# Shaping a nanobody against a Rothia DUF3168 protein

The target, a DUF3168 domain-containing protein from Rothia (possibly one domain of it): MIVTKYLAALIKGLGLVPVSTVSAAKVPERFIFYQVVGANPLPSQSATVSERVSVNISAIAPRRAEAEADLQQVLQALTDSYEFDVSHAGASPSYLEVTALPVLLPAVSAADLSKQAYQYTMTATLIFQT

The starting binder, a 123-residue nanobody: EVQLLESGGGEVQPGGSLRLSCAASGFTLSSYNMSWYRQAPGKQREWVSVIASSGKTDYAESVKGRFTISRDNAKNTLYLQMSSLRAEDTAVYYCVRLLHPSSGKYYGGLYYWGQGTLVTVKP

Structure prediction before any mutation:
């Protein structure tokens, strides 16, 4: 819950388009898709629950260089948010680990050949404290 | 060299208005995504608003409907029009240049931050 609001605000703050679900009505040509791929409660030392949340973050764009640059901007923003305690949607991570650096996925991963798209993806693990 | 100089901060009563300015030099402002951030005393810096190079704007929920980001490309200046100000809007406001949106280059660079301008909303 916190992670999805945080990521949406972080991506918007870069002037990029966040997408957490794909709408059948319209798909943007250039966007950042993010999805939670794991959430684990930390061993409790208090009544407050902290979660280690793993997320996949993908940049999709019509040009390879755009997808690469957009994902690198997200990586930089995550790093700055952690290192300089910059909040988005009222939160900042107390922990950041980039568990998979940005990599290019094959161009044919686009669902429609008439709309070729490039995709870079990364994986990060975040902890939020309330 | 890249410089961002904020101005227009000051003291204002609740419900009042201020317009912040950010004079940019060393780059073409309209070629970059630009943001405003703020930091209240004892709190984290938080995102406020963005204007993309395309002109598309977006806002944090806490300021939506009260703040308007804009730019004047001829003056190379970014603005934040603030209205219906509340005590919780008291903060140092920062102008921020983000990474270039259409670069074919892979960057490890940092954002450029201005020095900030103080806005105080008196009770």
């Amino acid at each position: 819950m916190i992670v999805t609001k945080y990521l949406a605000a972080l991506i918007k703050g870069l002037g990029l388009v966040p997408v957490s679900t794909v709408s059948a009505a319209k798909v943007p040509e250039r966007f950042i898709f993010y999805q939670v791929v794991g959430a684990n409660p930390l061993p409790s030392q208090s009544a407050t629950v902290s979660e280690r949340v793993s997320v996949n973050i993908s940049a999709i764009a019509p040009r390879r260089a755009e997808a690469e640059a957009d994902l690198q901007q997200v990586l930089q923003a995550l790093t700055d948010s952690y290192e300089f305690d910059v909040s988005h949607a009222g939160a900042s991570p107390s922990y950041l680990e980039v568990t998979a650096l940005p990599v290019l996925l094959p161009a044919v991963s686009a669902a429609d050949l008439s709309k070729q798209a490039y995709q870079y993806t990364m994986t990060a693990t975040l902890i939020f404290q309330t | 060299e890249v410089q961002l100089l904020e101005s227009g901060g000051g003291e204002v009563q609740p419900g009042g208005s201020l317009r912040l300015s950010c004079a940019a030099s060393g780059f073409t402002l309209s070629s970059y995504n630009m943001s405003w951030y703020r930091q209240a005393p004892g709190k984290q810096r938080e995102w406020v608003s963005v204007i993309a190079s395309s002109g598309k704007t977006d806002y944090a929920e806490s300021v939506k409907g009260r703040f308007t980001i804009s730019r004047d490309n001829a003056k190379n200046t970014l603005y934040l029009q603030m209205s219906s100000l509340r005590a919780e809007d008291t903060a140092v406001y920062y102008c921020v240049r983000l990474l270039h949106p259409s670069s074919g280059k892979y960057y490890g660079g940092l954002y450029y931050w201005g020095q900030g301008t103080l806005v105080t909303v008196k009770p």

The site spans helical stretches and a loop of the target. Around target Lys12 to Gly15 sit binder Asn33, Ser35, Trp47, Val50, Asp58 and Leu98. Target Gln73 and Ala77 meet Leu99 and Tyr111 of CDR3, the nanobody's third variable loop. The target loop from Asp85 to Ser92 lies against the binder's framework, whose Arg45 and Trp47 form backbone hydrogen bonds with target Ser87.

Numbering is sequential along each chain and follows no antibody scheme. Every mutation is in the binder, and each round starts from the working design, the best so far. All structures and outcomes here are computed predictions, not measurements.

## Round 1

Problem: Is the variant with Ala52→Thr and Gly109→Asn worth pursuing for binding?

Solution: Yes, it is predicted to bind far better, and becomes the working design. In CDR2, Ala52 only grazes target Gly15, whereas threonine rests against it. In CDR3, Asn109 reaches target Phe84, and binder Tyr111 gains a hydrogen bond to target Ser81. The larger side chains may fill gaps, but their contributions cannot be separated.

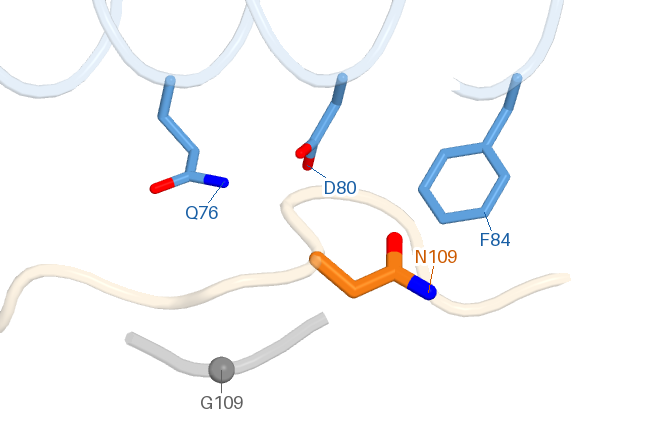
Gly109→Asn near target Gln76, Asp80 and Phe84, with the old side chain overlaid in gray, the new one orange and target residues blue. The close-ups each come from a single predicted structure, whose polar contacts are dashed; the text goes by what most predictions agree on, which may be fewer bonds.

## Round 2

Problem: Say whether Gly104→Ile, Gly108→Ser and Asn109→Ser together raise binding.

Solution: They do in the model, and all three CDR3 mutations carry forward. Ile104 lies against target Gln72 and Gln73, where glycine has no lasting contact. The Ser108 backbone hydrogen-bonds to target Gln76. These gains apparently outweigh the retreat of Ser109, which leaves target Phe84 and merely brushes Asp80.

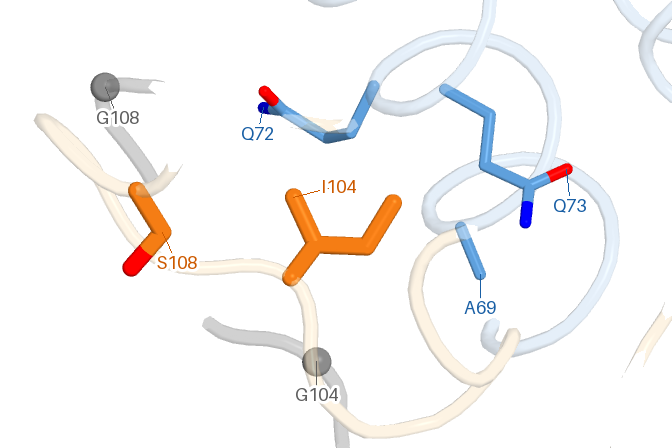
Gly104→Ile and Gly108→Ser with target Ala69, Gln72 and Gln73.

## Round 3

Problem: What would you expect from Val50→Ala, Ser109→Gly and Leu110→Pro?

Solution: Expect much weaker binding; no reliable pose emerges. In the working design, Val50 of CDR2 covers target Gly13. Leu110 of CDR3 nestles among target Leu14, Gln76, Ala77 and Asp80, its backbone hydrogen-bonded to Asp80. Alanine offers less surface, and proline restricts the backbone and lacks an amide hydrogen. Either could hurt, as could glycine's flexibility.

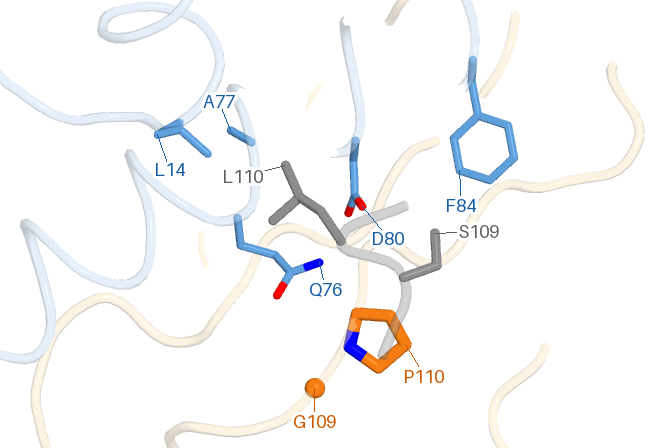
Leu110→Pro and Ser109→Gly with target Leu14, Gln76, Ala77, Asp80 and Phe84.

## Round 4

Problem: Describe the change in predicted affinity resulting from Asp58→Tyr.

Solution: Predicted affinity falls sharply, and the binder's placement becomes uncertain. Asp58, in CDR2, normally sets its negative side chain against target Lys12. Tyrosine is neutral and much larger, so lost attraction and crowding are both plausible causes.

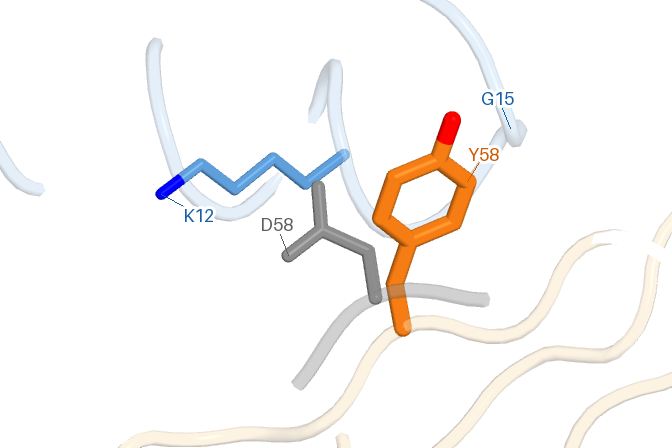
Asp58→Tyr with target Lys12 and Gly15.

## Round 5

Problem: Should we expect the variant with Pro101→Thr, Ser109→Lys and Leu110→Phe to keep, gain or lose binding?

Solution: It is likely to lose a great deal. Thr101 gains a backbone hydrogen bond to target Arg30, and Lys109 reaches target Phe84. But Phe110 loses leucine's packing and backbone bond with target Asp80, while binder Trp47 and Asp58 part from target Ala9 and Lys12, respectively. The new contacts seem a poor trade for the old.

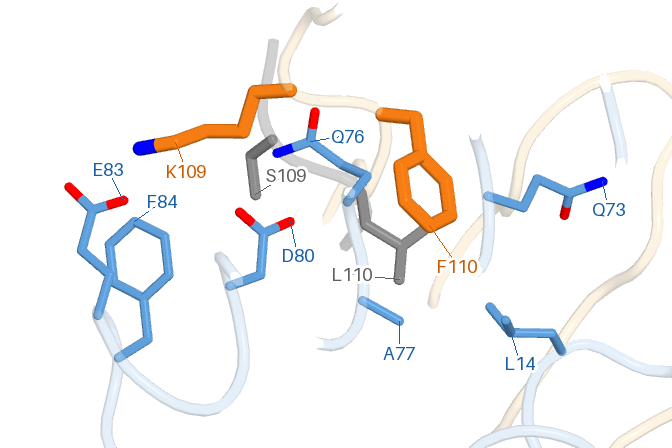
Leu110→Phe and Ser109→Lys with target residues including Leu14, Ala77, Asp80 and Phe84.

## Round 6

Problem: Is the combination of Val50→Leu, Leu98→Asn and Leu110→Lys worth pursuing?

Solution: No, modelled binding is far worse, with no dependable pose. Lys110 puts a charge where leucine meets nonpolar target Leu14 and Ala77. Leu50 adds bulk over target Gly13, and Asn98 adds polarity beside it. Any of these could disturb this largely nonpolar patch.

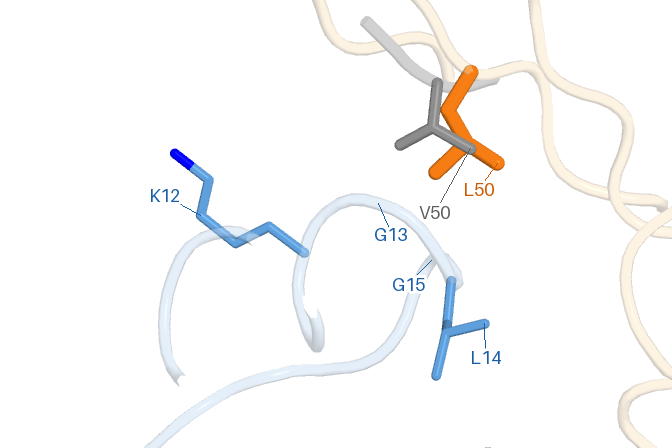
Val50→Leu with target Lys12 through Gly15.

## Round 7

Problem: Say whether Asn33→Gln, Val50→Tyr and Ser109→Gly raise binding.

Solution: They don't; predicted binding drops steeply, and no convincing complex forms. Asn33, in CDR1, hydrogen-bonds to the backbone of target Leu14, and the longer glutamine may overshoot. Tyr50 may crowd target Gly13, while Gly109 replaces a residue with only a faint contact. The blame cannot be apportioned.

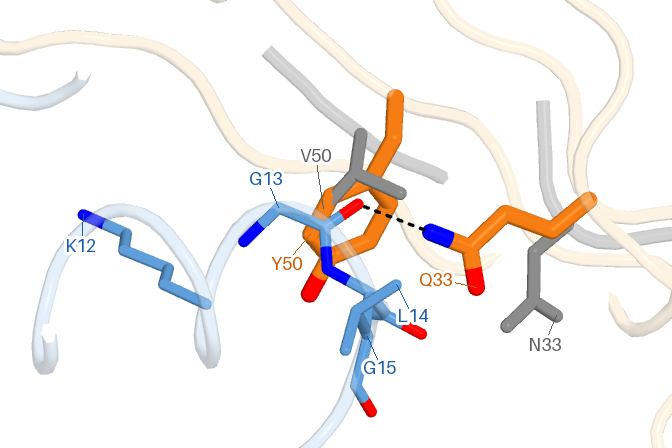
Val50→Tyr and Asn33→Gln with target Lys12 through Gly15.

## Round 8

Problem: What would you expect on applying Asp58→Tyr, Leu98→Tyr and Tyr111→Phe?

Solution: Expect far weaker binding, without a trustworthy pose. Phe111 lacks the hydroxyl that presumably bonds to target Ser81, and Tyr98 brings a ring where leucine skims target Gly13 and Leu14. Since Asp58→Tyr is so damaging alone, we learn little about its companions.

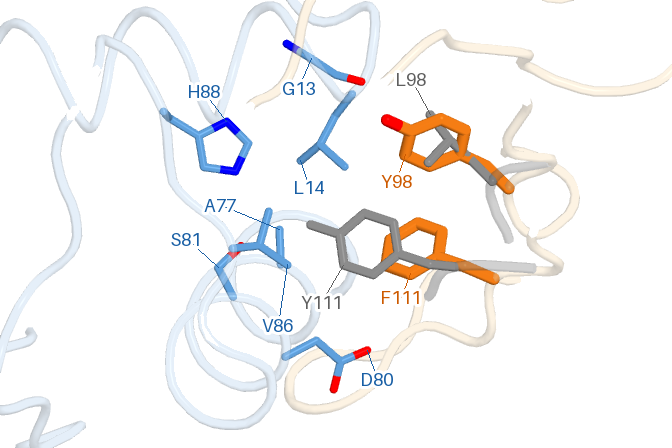
Tyr111→Phe and Leu98→Tyr overlaid on the earlier pose, with target residues including Gly13, Leu14, Asp80 and Ser81.

## Round 9

Problem: How does predicted affinity change with Asp58→Glu, Ile104→Thr and Leu110→Phe?

Solution: Predicted affinity falls a long way. Glu58 still meets target Lys12, but Thr104 scarcely reaches target Gln72. Phe110 touches target Gln73 and Gln76 while abandoning Leu14, Ala77 and Asp80, and binder Ser108 loses its backbone bond. Both variants carrying Phe110 give up its contact with target Asp80, suggesting that a flat ring fits leucine's niche poorly.

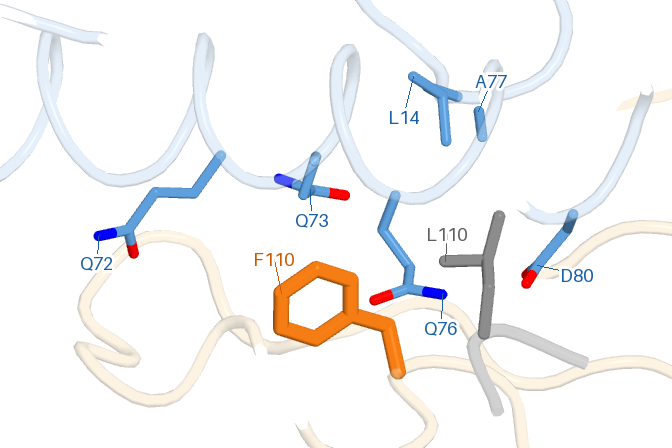
Leu110→Phe with target Leu14, Gln72, Gln73, Gln76, Ala77 and Asp80.

## Round 10

Problem: Is binding likely to be kept, gained or lost with His100→Asn and Tyr111→Val?

Solution: A large loss is likely. Val111 meets target Gln76, giving up tyrosine's contact with target Asp80 and bond to Ser81. Asn100 loses only a glancing contact with target Gln73. The pose shifts, and binder Trp47 loses its backbone bond to target Ser87. Tyr111 may help set the binder's orientation, though it is not mutated alone.

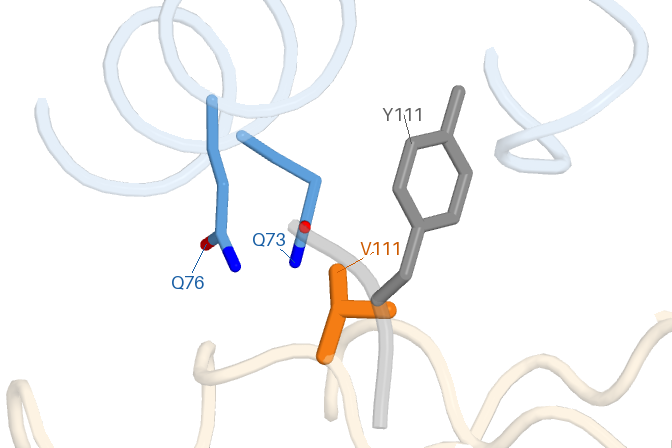
Tyr111→Val with target Gln73 and Gln76.

## Round 11

Problem: Is the Ser108→Asp variant worth pursuing for binding?

Solution: No, it is predicted to bind far worse. Asp108 has no stable contact, the backbone bond to target Gln76 disappears, and binder Leu110 leaves target Leu14. The negative charge may be repelled by nearby target Asp80, or it may reshape CDR3. Even a backbone contact can depend on the side chain.

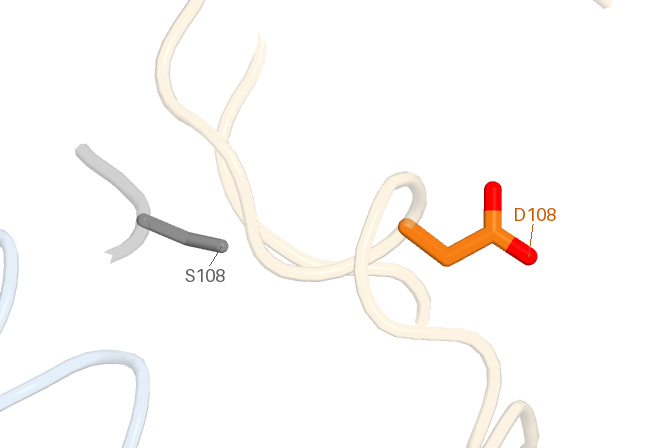
Ser108→Asp, with no target residue close enough to draw.

## Round 12

Problem: Say whether Val50→His raises binding.

Solution: It doesn't; computed binding is much lower, and the pose is unresolved. Target Gly13 has no side chain, so binder Val50 lies directly against the helix backbone. Histidine's larger, polar ring probably suits that close approach badly.

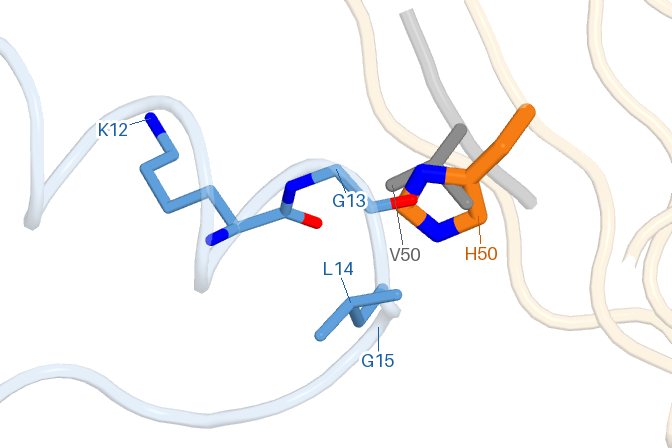
Val50→His with target Lys12 through Gly15.

## Round 13

Problem: What would you expect from Leu98→Asn with Tyr111→Asn?

Solution: Expect much weaker binding, with no credible docking. Asn111 is probably too short to reproduce tyrosine's contacts with target Asp80 and Ser81. Asn98 removes nonpolar surface near target Leu14, so either mutation may contribute.

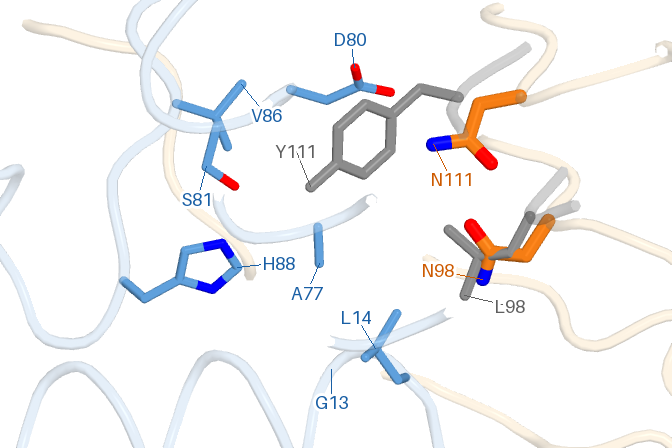
Tyr111→Asn and Leu98→Asn overlaid on the earlier pose, with target residues including Gly13, Leu14, Asp80 and Ser81.

## Round 14

Problem: Describe what Val50→Pro does to predicted affinity.

Solution: Predicted affinity plunges, and the model cannot place the binder reliably. Proline is close to valine in size but may distort the strand facing target Gly13. With smaller and larger replacements also appearing in poor variants, this position seems to need valine's compact, branched shape and ordinary backbone.

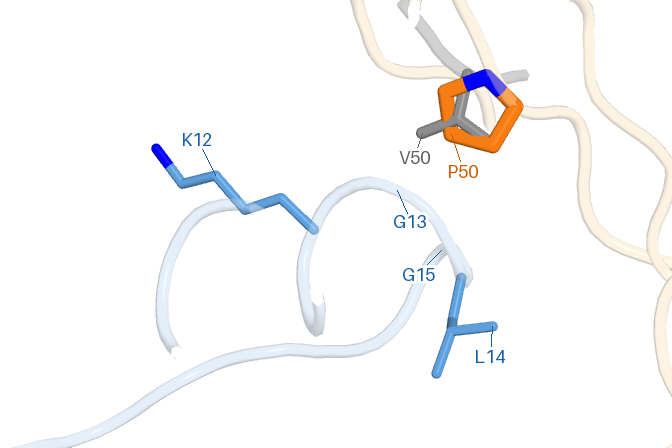
Val50→Pro with target Lys12 through Gly15.

## Round 15

Problem: Would the variant with Asp58→Ile and Ile104→Thr keep, gain or lose binding?

Solution: It is likely to lose binding, so the round 2 design stands. Ile58 touches target Lys12 and Gly15 but offers the lysine no opposing charge. Thr104 moves from target Gln72 and Gln73 to Glu68 and Ala69. Binder Tyr107 takes over Ser108's backbone bond to target Gln76, and binder Trp47 loses its bond to target Ser87. Either mutation could drive this rearrangement.

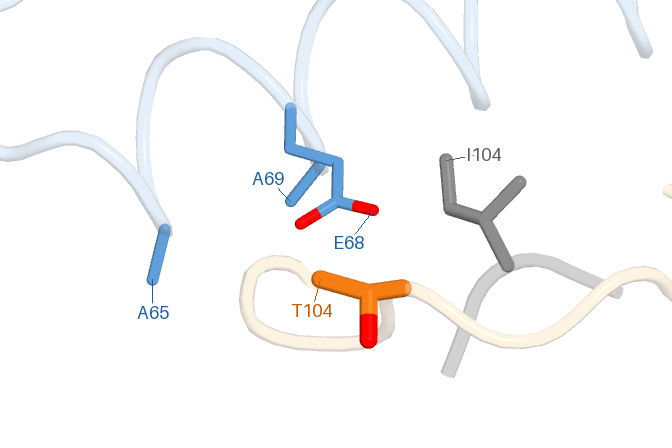
Ile104→Thr with target Ala65, Glu68 and Ala69.

## Round 16

Problem: Is Ser103→Glu worth pursuing for binding?

Solution: Yes, predicted binding improves, and Glu103 joins the working design. Neither serine nor glutamate at this CDR3 position holds a lasting contact with the target. Elsewhere, binder Pro101 settles against target Gln73, and binder Tyr111 against target Val86. The effect may be indirect; the contacts do not explain how it arises.

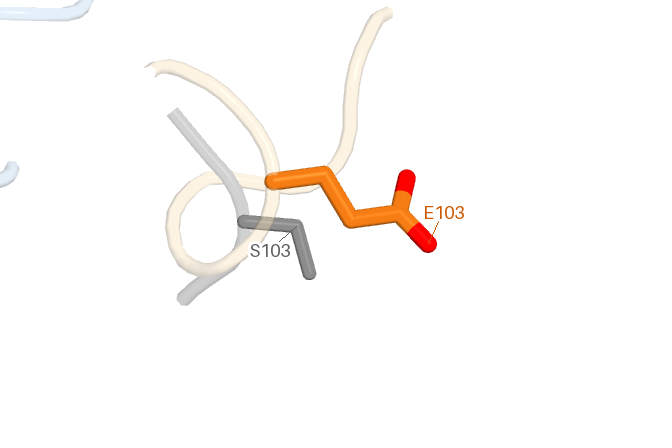
Ser103→Glu, with no target residue near enough to show.

## Round 17

Problem: Say whether Ile104→Gly raises binding.

Solution: It doesn't; it lowers predicted binding, so isoleucine stays. Glycine gives up the packing against target Gln72 and Gln73. Farther away, binder Glu61 loses a salt bridge with target Lys12, and binder Tyr37 trades a hydrogen bond with target His88 for simple contact. This reversal isolates one mutation from round 2 and suggests that isoleucine's hydrocarbon surface helps seat CDR3 against the glutamines.

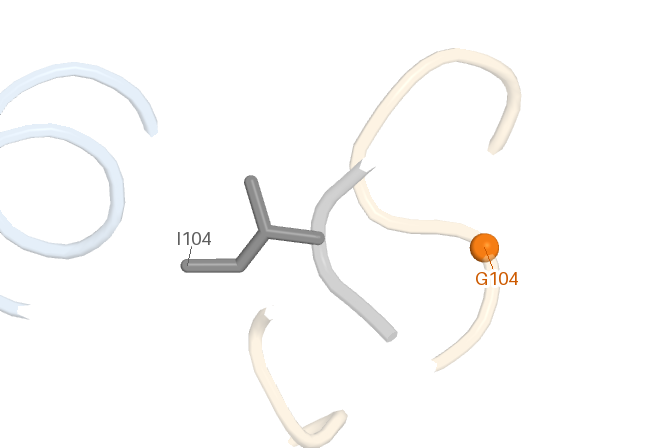
Ile104→Gly, with no target residue close enough to draw.

## What this target wants

The best design comes from round 16 and is predicted to bind far better than the start. It carries Ala52→Thr, Ser103→Glu, Gly104→Ile, Gly108→Ser and Gly109→Ser.

Its sequence: EVQLLESGGGEVQPGGSLRLSCAASGFTLSSYNMSWYRQAPGKQREWVSVITSSGKTDYAESVKGRFTISRDNAKNTLYLQMSSLRAEDTAVYYCVRLLHPSEIKYYSSLYYWGQGTLVTVKP

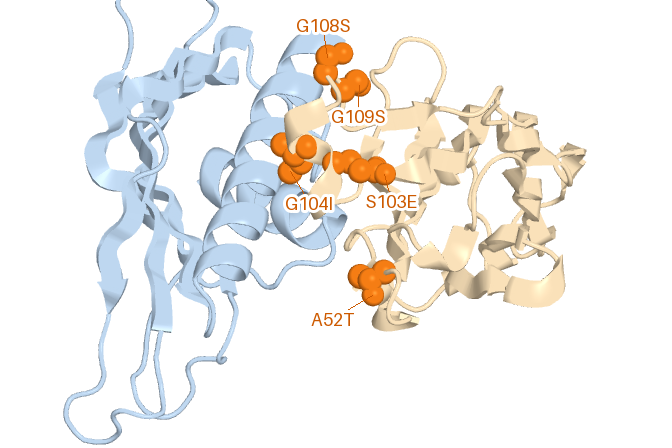
The final complex, with the target pale blue, the binder pale orange and side chains that differ from the start as orange spheres.

Against target Lys12 to Gly15, the predictions favor compact binder residues: branched, nonpolar Val50, small Thr52, acidic Asp58 and hydrogen-bonding Asn33. Along target Gln72 to Ser81, they favor aliphatic Ile104 and Leu110, a small neutral Ser108, and Tyr111 with its ring and hydroxyl. Binder Glu103 is favored without a steady contact of its own.

The binder's framework, never mutated here, carries the rest of the modelled interface. Tyr37, Gln44 through Trp47, and Trp113 hold the target loop around Ser87, while binder Glu61 pairs with target Lys12.

Single mutations argue against histidine or proline at binder position 50, tyrosine at 58, glycine at 104 and aspartate at 108. Replacing Leu110 or Tyr111 also looks costly, though that evidence comes only from combined mutations. Overall, the predictions favor adding contact where small residues hardly reach the target, while preserving the close packing and backbone hydrogen bonds already in place.